The target is an acyl-CoA thioesterase from Spirochaetales.

Target sequence: MDNYNLVRPEHLNHHGTLFGGQLLSWVDECAWMAATRDFPKYSFVTRAMDKIEFKHAVQNGSILKFHSKKFRVGSSSVTYLVEVYEDNRSLNKEILAFSTTVTFVSVDVDGSKIAIEF

Starting minibinder sequence: SSDFSNTLRLVFVYEYDDNGRIYGAVVFLYRDNDDKRYEAEIPFRDGDPDGLRQLFYKAADLVNDVFYELNS

A model of the two together, with the target as the first chain:
């Protein structure tokens, strides 16, 4: 599943590059949307991000592609791989800027863990 | 070129109220090749969209601090 975001001035730190917190929020949201589409009967909360790789800083005005794919399915958890690409218009290529896994646990409306049925 | 970026992990442990709603979280940062961990506690109220955003900003600060330490 692919999602896109534009890096705007309000997303930048003092150095003029994308805030890590904003990037992580987008990563979580994109993975959550993929999980919700794959498992529409369930609600998810984030348990962990693992294998975090920050490859290079992201600049103002960059178009980011968030590529989310199912990586692992547990009894009450799902893990997605999220890769974030920065669009390189001069090379007509997407350059990997960030990657992580995101693990969700399935919960009911009261926040109690529930099993995922396949 | 460092393998340490492949060993970073964030773990979220949620705090629940008497109604089973999330009202806060603790974030832990681990290195897979190192038992050393860092933690931050971030309270956020049910229905507060800024609270979750603050959690991810704190998590990013933890990652940046570890990354800077390893590359300095």
């Amino acid at each position: 599943m692919d999602n896109y975001n534009l890096v705007r001035p309000e997303h930048l730190n003092h150095h003029g590059t994308l805030f890590g917190g904003q990037l992580l929020s987008w990563v979580d949201e994109c993975a959550w949307m993929a999980a919700t589409r794959d498992f529409p009967k369930y609600s998810f909360v984030t348990r962990a991000m693992d294998k975090i790789e920050f490859k290079h800083a992201v600049q103002n005005g960059s178009i980011l592609k968030f590529h989310s794919k199912k990586f692992r399915v547990g009894s009450s958890s799902v893990t997605y791989l999220v890769e974030v690409y920065e669009d390189n218009r001069s090379l007509n290529k997407e350059i990997l800027a960030f990657s992580t896994t995101v693990t969700f646990v399935s919960v009911d409306v009261d926040g109690s863990k529930i099993a995922i049925e396949f | 070129s460092s393998d340490f970026s492949n060993t970073l992990r964030l773990v979220f442990v949620y705090e629940y109220d008497d109604n089973g709603r999330i009202y806060g979280a603790v974030v832990f940062l681990y290195r897979d090749n190192d038992d050393k961990r860092y933690e931050a506690e971030i309270p956020f109220r049910d229905g507060d969209p800024d609270g979750l955003r603050q959690l991810f900003y704190k998590a990013a600060d933890l990652v940046n601090d570890v990354f800077y330490e390893l590359n300095s």

Nothing here is measured in an experiment: all structures and binding effects are computational predictions.

Q: Should I worry about L10K+Y14M+F56L? In the starting binder, L10 lies against target M49 and I52, Y14 against V45 and T46, and F56 against L24, S25, D28 and M49.

A: Yes, predicted binding is far worse, so the parent stays. The candidate cannot be placed reliably on the target. Putting a charge among greasy side chains while removing two aromatic rings probably undermines packing, though the effects can't be separated.

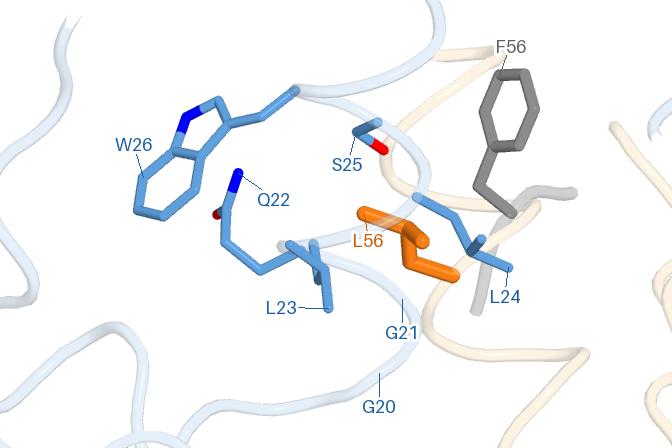
F56L overlaid on the parent's pose near target L24 and S25, with the old side chain gray, the new one orange and target residues blue. In every panel, a dashed line is a polar contact in that particular model; the text counts only contacts that most of the models share.

Q: Suppose T7I goes into a binder loop, where T7 has no stable contact with the target. What happens?

A: Predicted binding changes little, and the parent stays. I7 meets target K51 and E53, but binder Y16 leaves target G111, perhaps cancelling the gain.

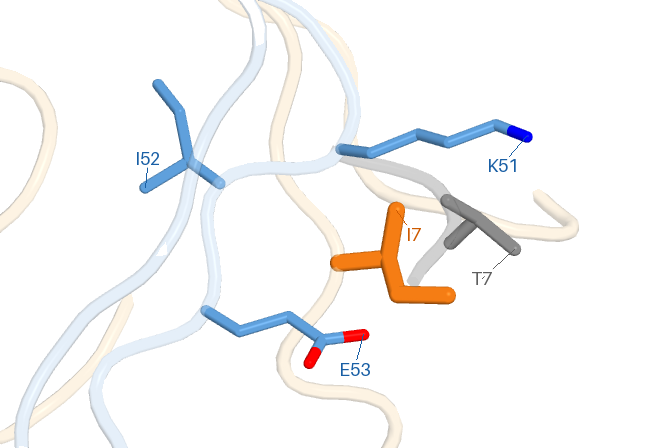
T7I beside target K51, I52 and E53.

Q: Is L10V+Y16M+F67I stronger or weaker than the parent? On the binder's first strand, L10 touches target M49 and I52, and Y16 touches G111. The binder's helical F67 grazes target F54.

A: Weaker, by prediction, so it is dropped. No reliable binding arrangement emerges. Valine may be too short to fill leucine's place, but the other mutations could also be responsible.

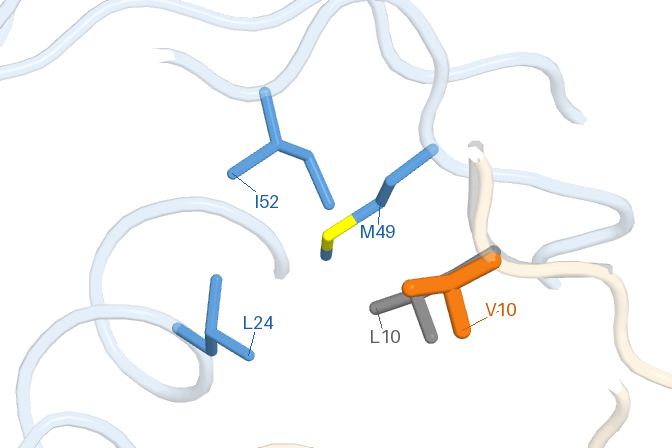
L10V near target L24, M49 and I52.

Q: Does D46V+L52R+R53E make a better or worse binder? Its loop residue D46 and helix residue L52 have no lasting target contacts, while R53 brushes target S25.

A: A better one, as modelled, and it becomes the parent. Binder R52 forms a salt bridge with target D28, hydrogen-bonds to its backbone and leans on W32. Binder V46 meets target G111, and as the binder shifts, its R21 and I22 reach target D110. Arginine plausibly suits an acid beside an aromatic ring, although this candidate doesn't isolate it.

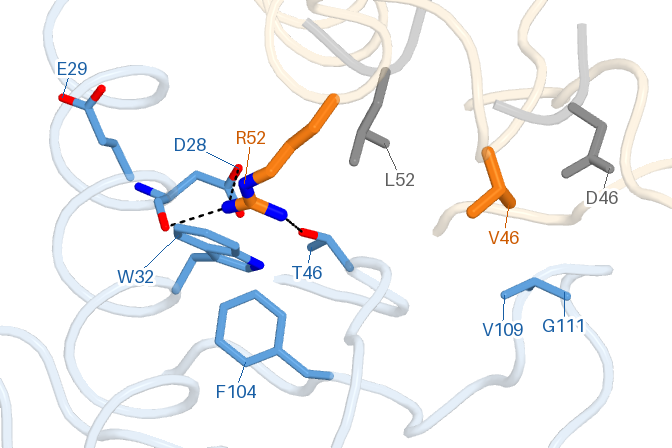
L52R and D46V near target D28, W32 and G111, with the old binder overlaid on the new pose.

Q: After F56M+N64D+Y68E, does the binder attach better? Along its helix, F56 touches target L24, S25, D28 and M49. Its N64 and Y68 touch target F19, and N64 hydrogen-bonds to the backbone of target G20 and G21.

A: Yes, it is predicted to, and all three mutations carry forward. M56 rests against target S25, D28 and T46, D64 only skims F19, and E68 has no settled partner. These sparser contacts don't explain the gain.

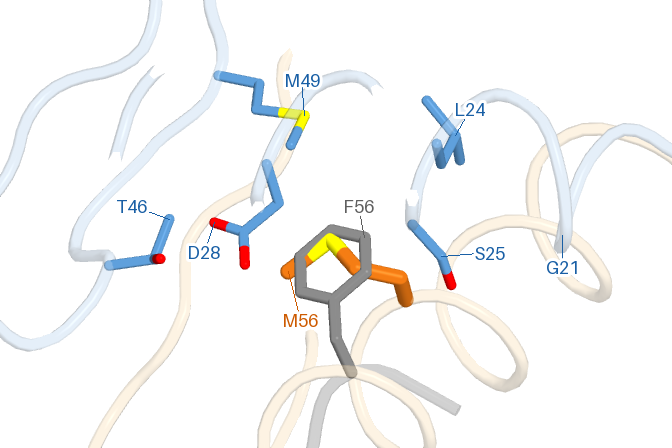
F56M among target L24, S25, D28, T46 and M49.

Q: Should I worry about F44G? Binder F44 sits in a loop against target V45.

A: Yes, binding is predicted to worsen, so F44 stays. Glycine loses the contact, and having no side chain, it may also loosen the loop.

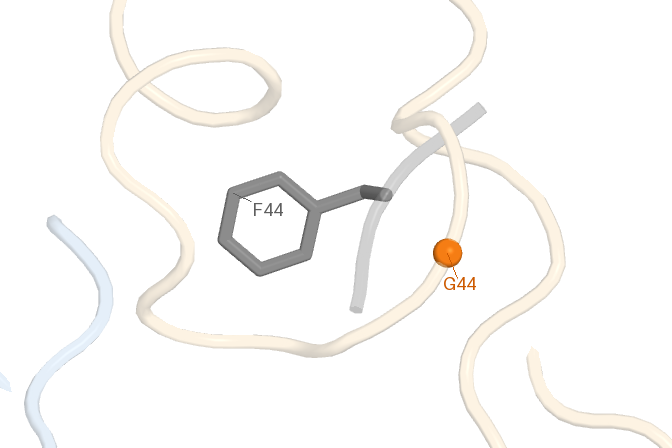
F44G with the old binder overlaid on the new pose and no target residue near enough to draw.

Q: Suppose D3I replaces a binder loop aspartate that has no regular target partner. What happens?

A: Binding is expected to improve, making this the parent. I3 settles against target F54, and neighbouring binder F4 gains target F54, H56 and A57. A hydrophobic side chain probably helps this end of the binder lie against the aromatic patch.

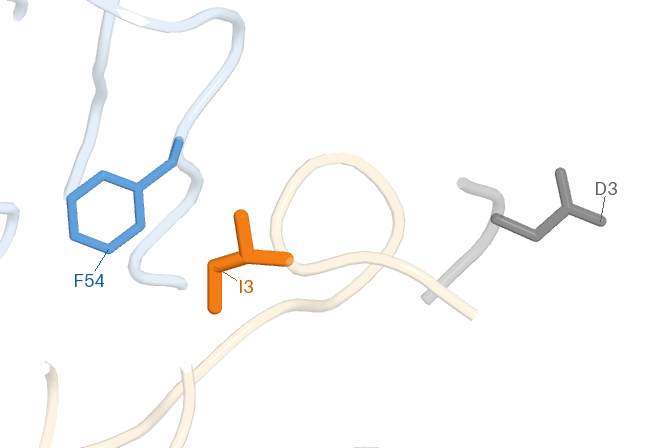
D3I beside target F54, with the old binder overlaid on the new pose.

Q: Is R52M stronger or weaker than the parent, whose R52 pairs with target D28 and leans on W32?

A: Far weaker in the prediction, so R52 stays. M52 merely brushes target V45, and binder F12, Y16 and F44 each lose a contact. Methionine is long but uncharged, suggesting that the salt bridge helps position the binder.

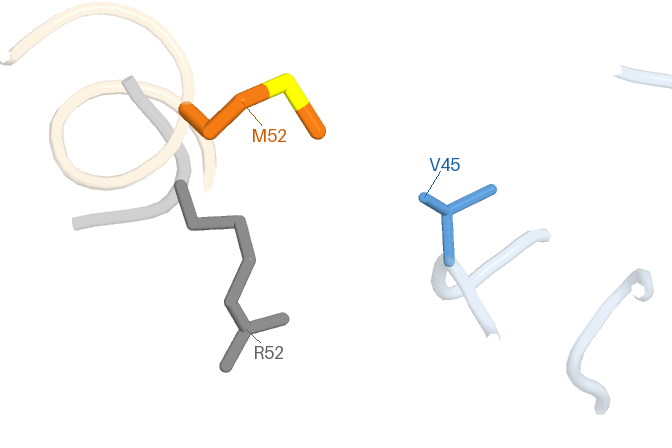
R52M near target V45, with the old binder overlaid on the new pose.

Q: Does T7L make a better or worse binder? Its T7 now lightly touches target I52 and E53.

A: A worse one, as computed, and T7 stays. L7 only grazes target I52, while binder F4 loses target H56 and A57. Leucine may disturb how the loop sits.

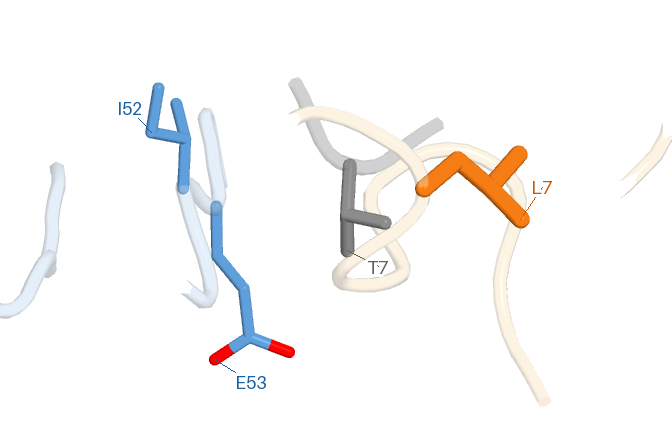
T7L beside target I52 and E53.

Q: After I3Y+R52T+F67D, does the binder attach better? Its I3 and F67 both touch target F54, while R52 engages target D28 and W32.

A: No, predicted attachment is much poorer, and the parent stays. None of the new residues holds a contact, and binder F4 lets go too. Losing both the salt bridge and the hydrophobic cover on target F54 is the likely cause.

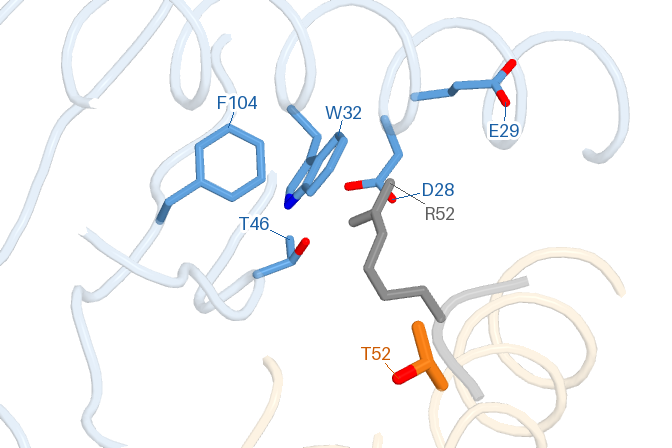
R52T near target D28, E29 and W32.

Q: Should I worry about G47R? This binder loop glycine makes no consistent target contact.

A: No, it is predicted to enhance binding, and the candidate becomes the parent. Binder R47 lies along target V109 and forms a salt bridge with D110, while binder D64 gains hydrogen bonds to the backbone of target G20 and G21. Arginine's greasy stem and positive tip seem well matched to a valine beside an aspartate.

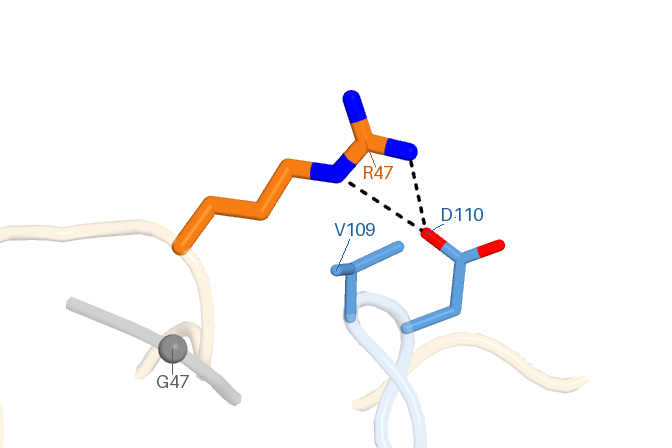
G47R beside target V109 and D110, with the old binder overlaid on the new pose.

Q: Suppose the binder takes F4Y+R9K+Y16R. Its F4 touches target F54, H56 and A57, its R9 touches target D50, and its Y16 hydrogen-bonds to target G111's backbone. What happens?

A: Little change is predicted, so the parent stays. Each replacement keeps its predecessor's contacts, which may explain the tie.

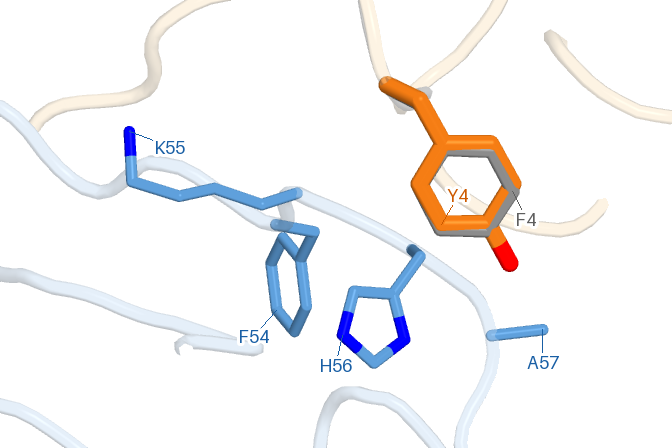
F4Y beside target F54, H56 and A57.

Q: Is R9K alone stronger or weaker than the parent, whose first-strand R9 rests on target D50?

A: Weaker, as modelled, so R9 stays. K9 adds a salt bridge with target D50, but binder V63 and D64 lose contacts with target G20. Those losses may outweigh the new charge pair, and the previous candidate's other mutations may have masked the cost.

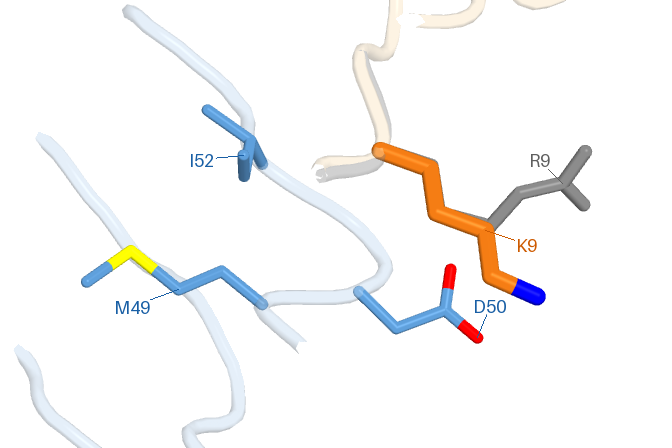
R9K near target M49, D50 and I52.

Q: Does N6S+F12W+Y16R make a better or worse binder? Its loop N6 skims target I52, its strand F12 touches target T46 and pairs backbones with target R47, and its Y16 hydrogen-bonds to target G111.

A: Neither: predicted binding is comparable, and the parent stays. S6 grazes target I52 and E53, R16 keeps the hydrogen bond, and W12 extends to target A48 and M49 without evident net benefit.

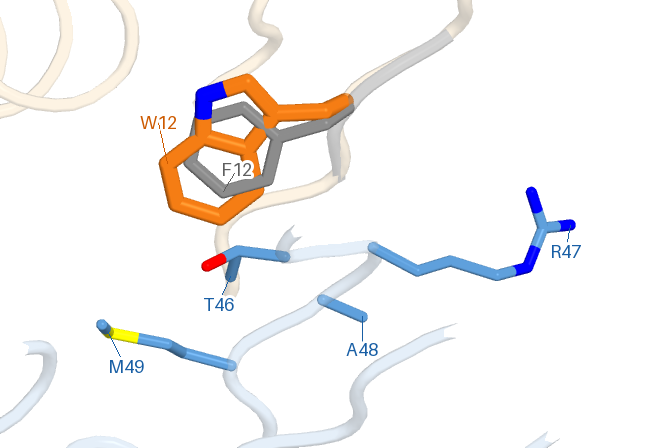
F12W beside target T46, R47, A48 and M49.

Q: After R9K+F12W+Y23S, does the binder attach better? Its R9 touches target D50 and its F12 touches target T46 and R47, while Y23, on its second strand, has no stable target contact.

A: No, it is predicted to attach far less well and is set aside. K9 and W12 make their added contacts again, but binder T7 loses target K51 and binder F67 loses target G20. Removing Y23's ring might also weaken the binder's fold, though no single mutation can be blamed.

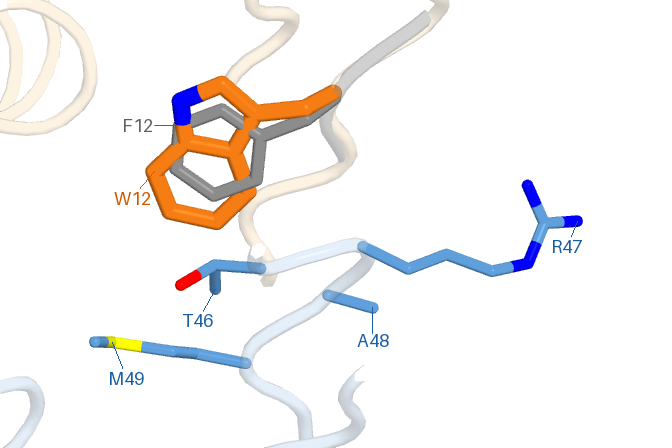
F12W in this combination, near target T46, R47, A48 and M49.

Q: Should I worry about F12W by itself? The parent's F12 lies against target T46 and R47.

A: Yes, predicted binding falls sharply, so F12 stays. W12 again reaches target A48 and M49, but binder Y16, I22 and V46 lose contacts with target G111, D110 and V107, respectively. The larger ring may shift the binder against that target loop, a cost that N6S+Y16R apparently offsets.

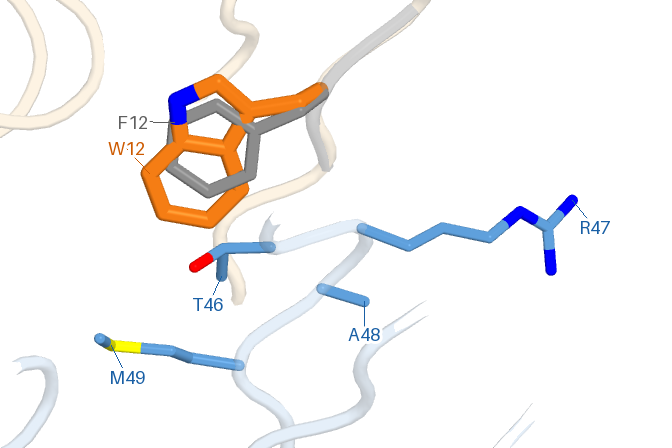
F12W alone, beside target T46, R47, A48 and M49.

Q: Suppose V46N enters the binder loop, where V46 nestles against target V107 and V109. What happens?

A: Binding is expected to weaken greatly, so V46 stays. N46 finds no lasting partner, and binder F44 and Y16 lose target V45 and G111, respectively. A polar amide probably suits this valine patch poorly.

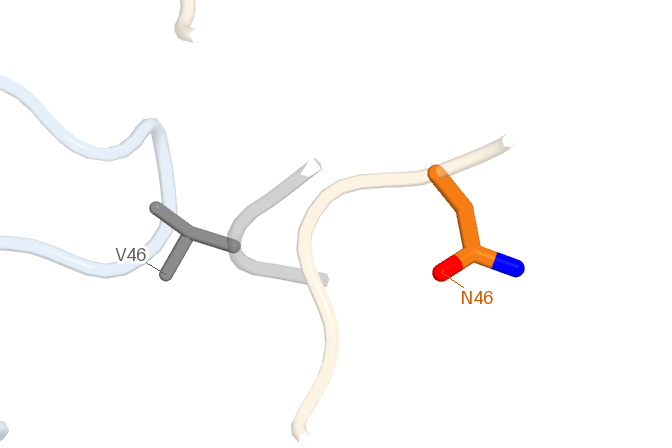
V46N with the old binder overlaid on the new pose and no target residue near enough to draw.

The best design overall carries D3I+D46V+G47R+L52R+R53E+F56M+N64D+Y68E and is predicted to bind far better than the start, with a confidently modelled interface.

Final sequence: SSIFSNTLRLVFVYEYDDNGRIYGAVVFLYRDNDDKRYEAEIPFRVRDPDGREQLMYKAADLVDDVFEELNS

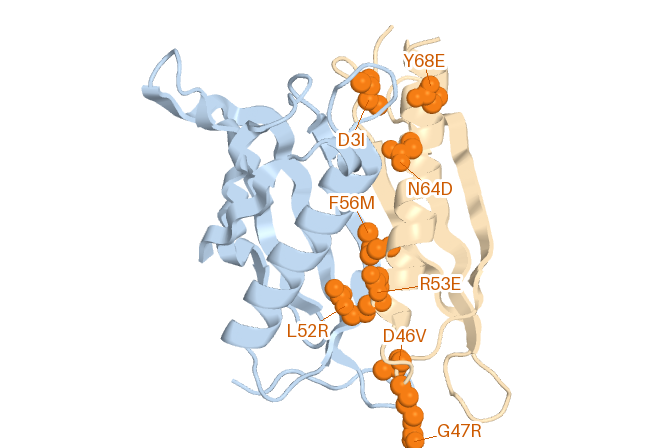
The final complex, with the target pale blue, the binder pale orange and side chains that differ from the start as orange spheres.

The predictions favor a binder whose first strand pairs with the target's backbone, with hydrophobic L8, L10 and F12 meeting target I52, M49 and R47. Around that strand, they favor greasy side chains on greasy patches: binder I3, F4 and F67 around target F54, binder F44 on target V45, and binder V46 against target V107 and V109. They also favor arginines at binder positions 52 and 47, paired with target D28 and D110.

They argue against removing the charge at binder position 52, stripping the side chain from 44 or making 46 polar. Even the conservative R9K and F12W lower predicted binding on their own despite adding local contacts, so judge each mutation by the whole interface.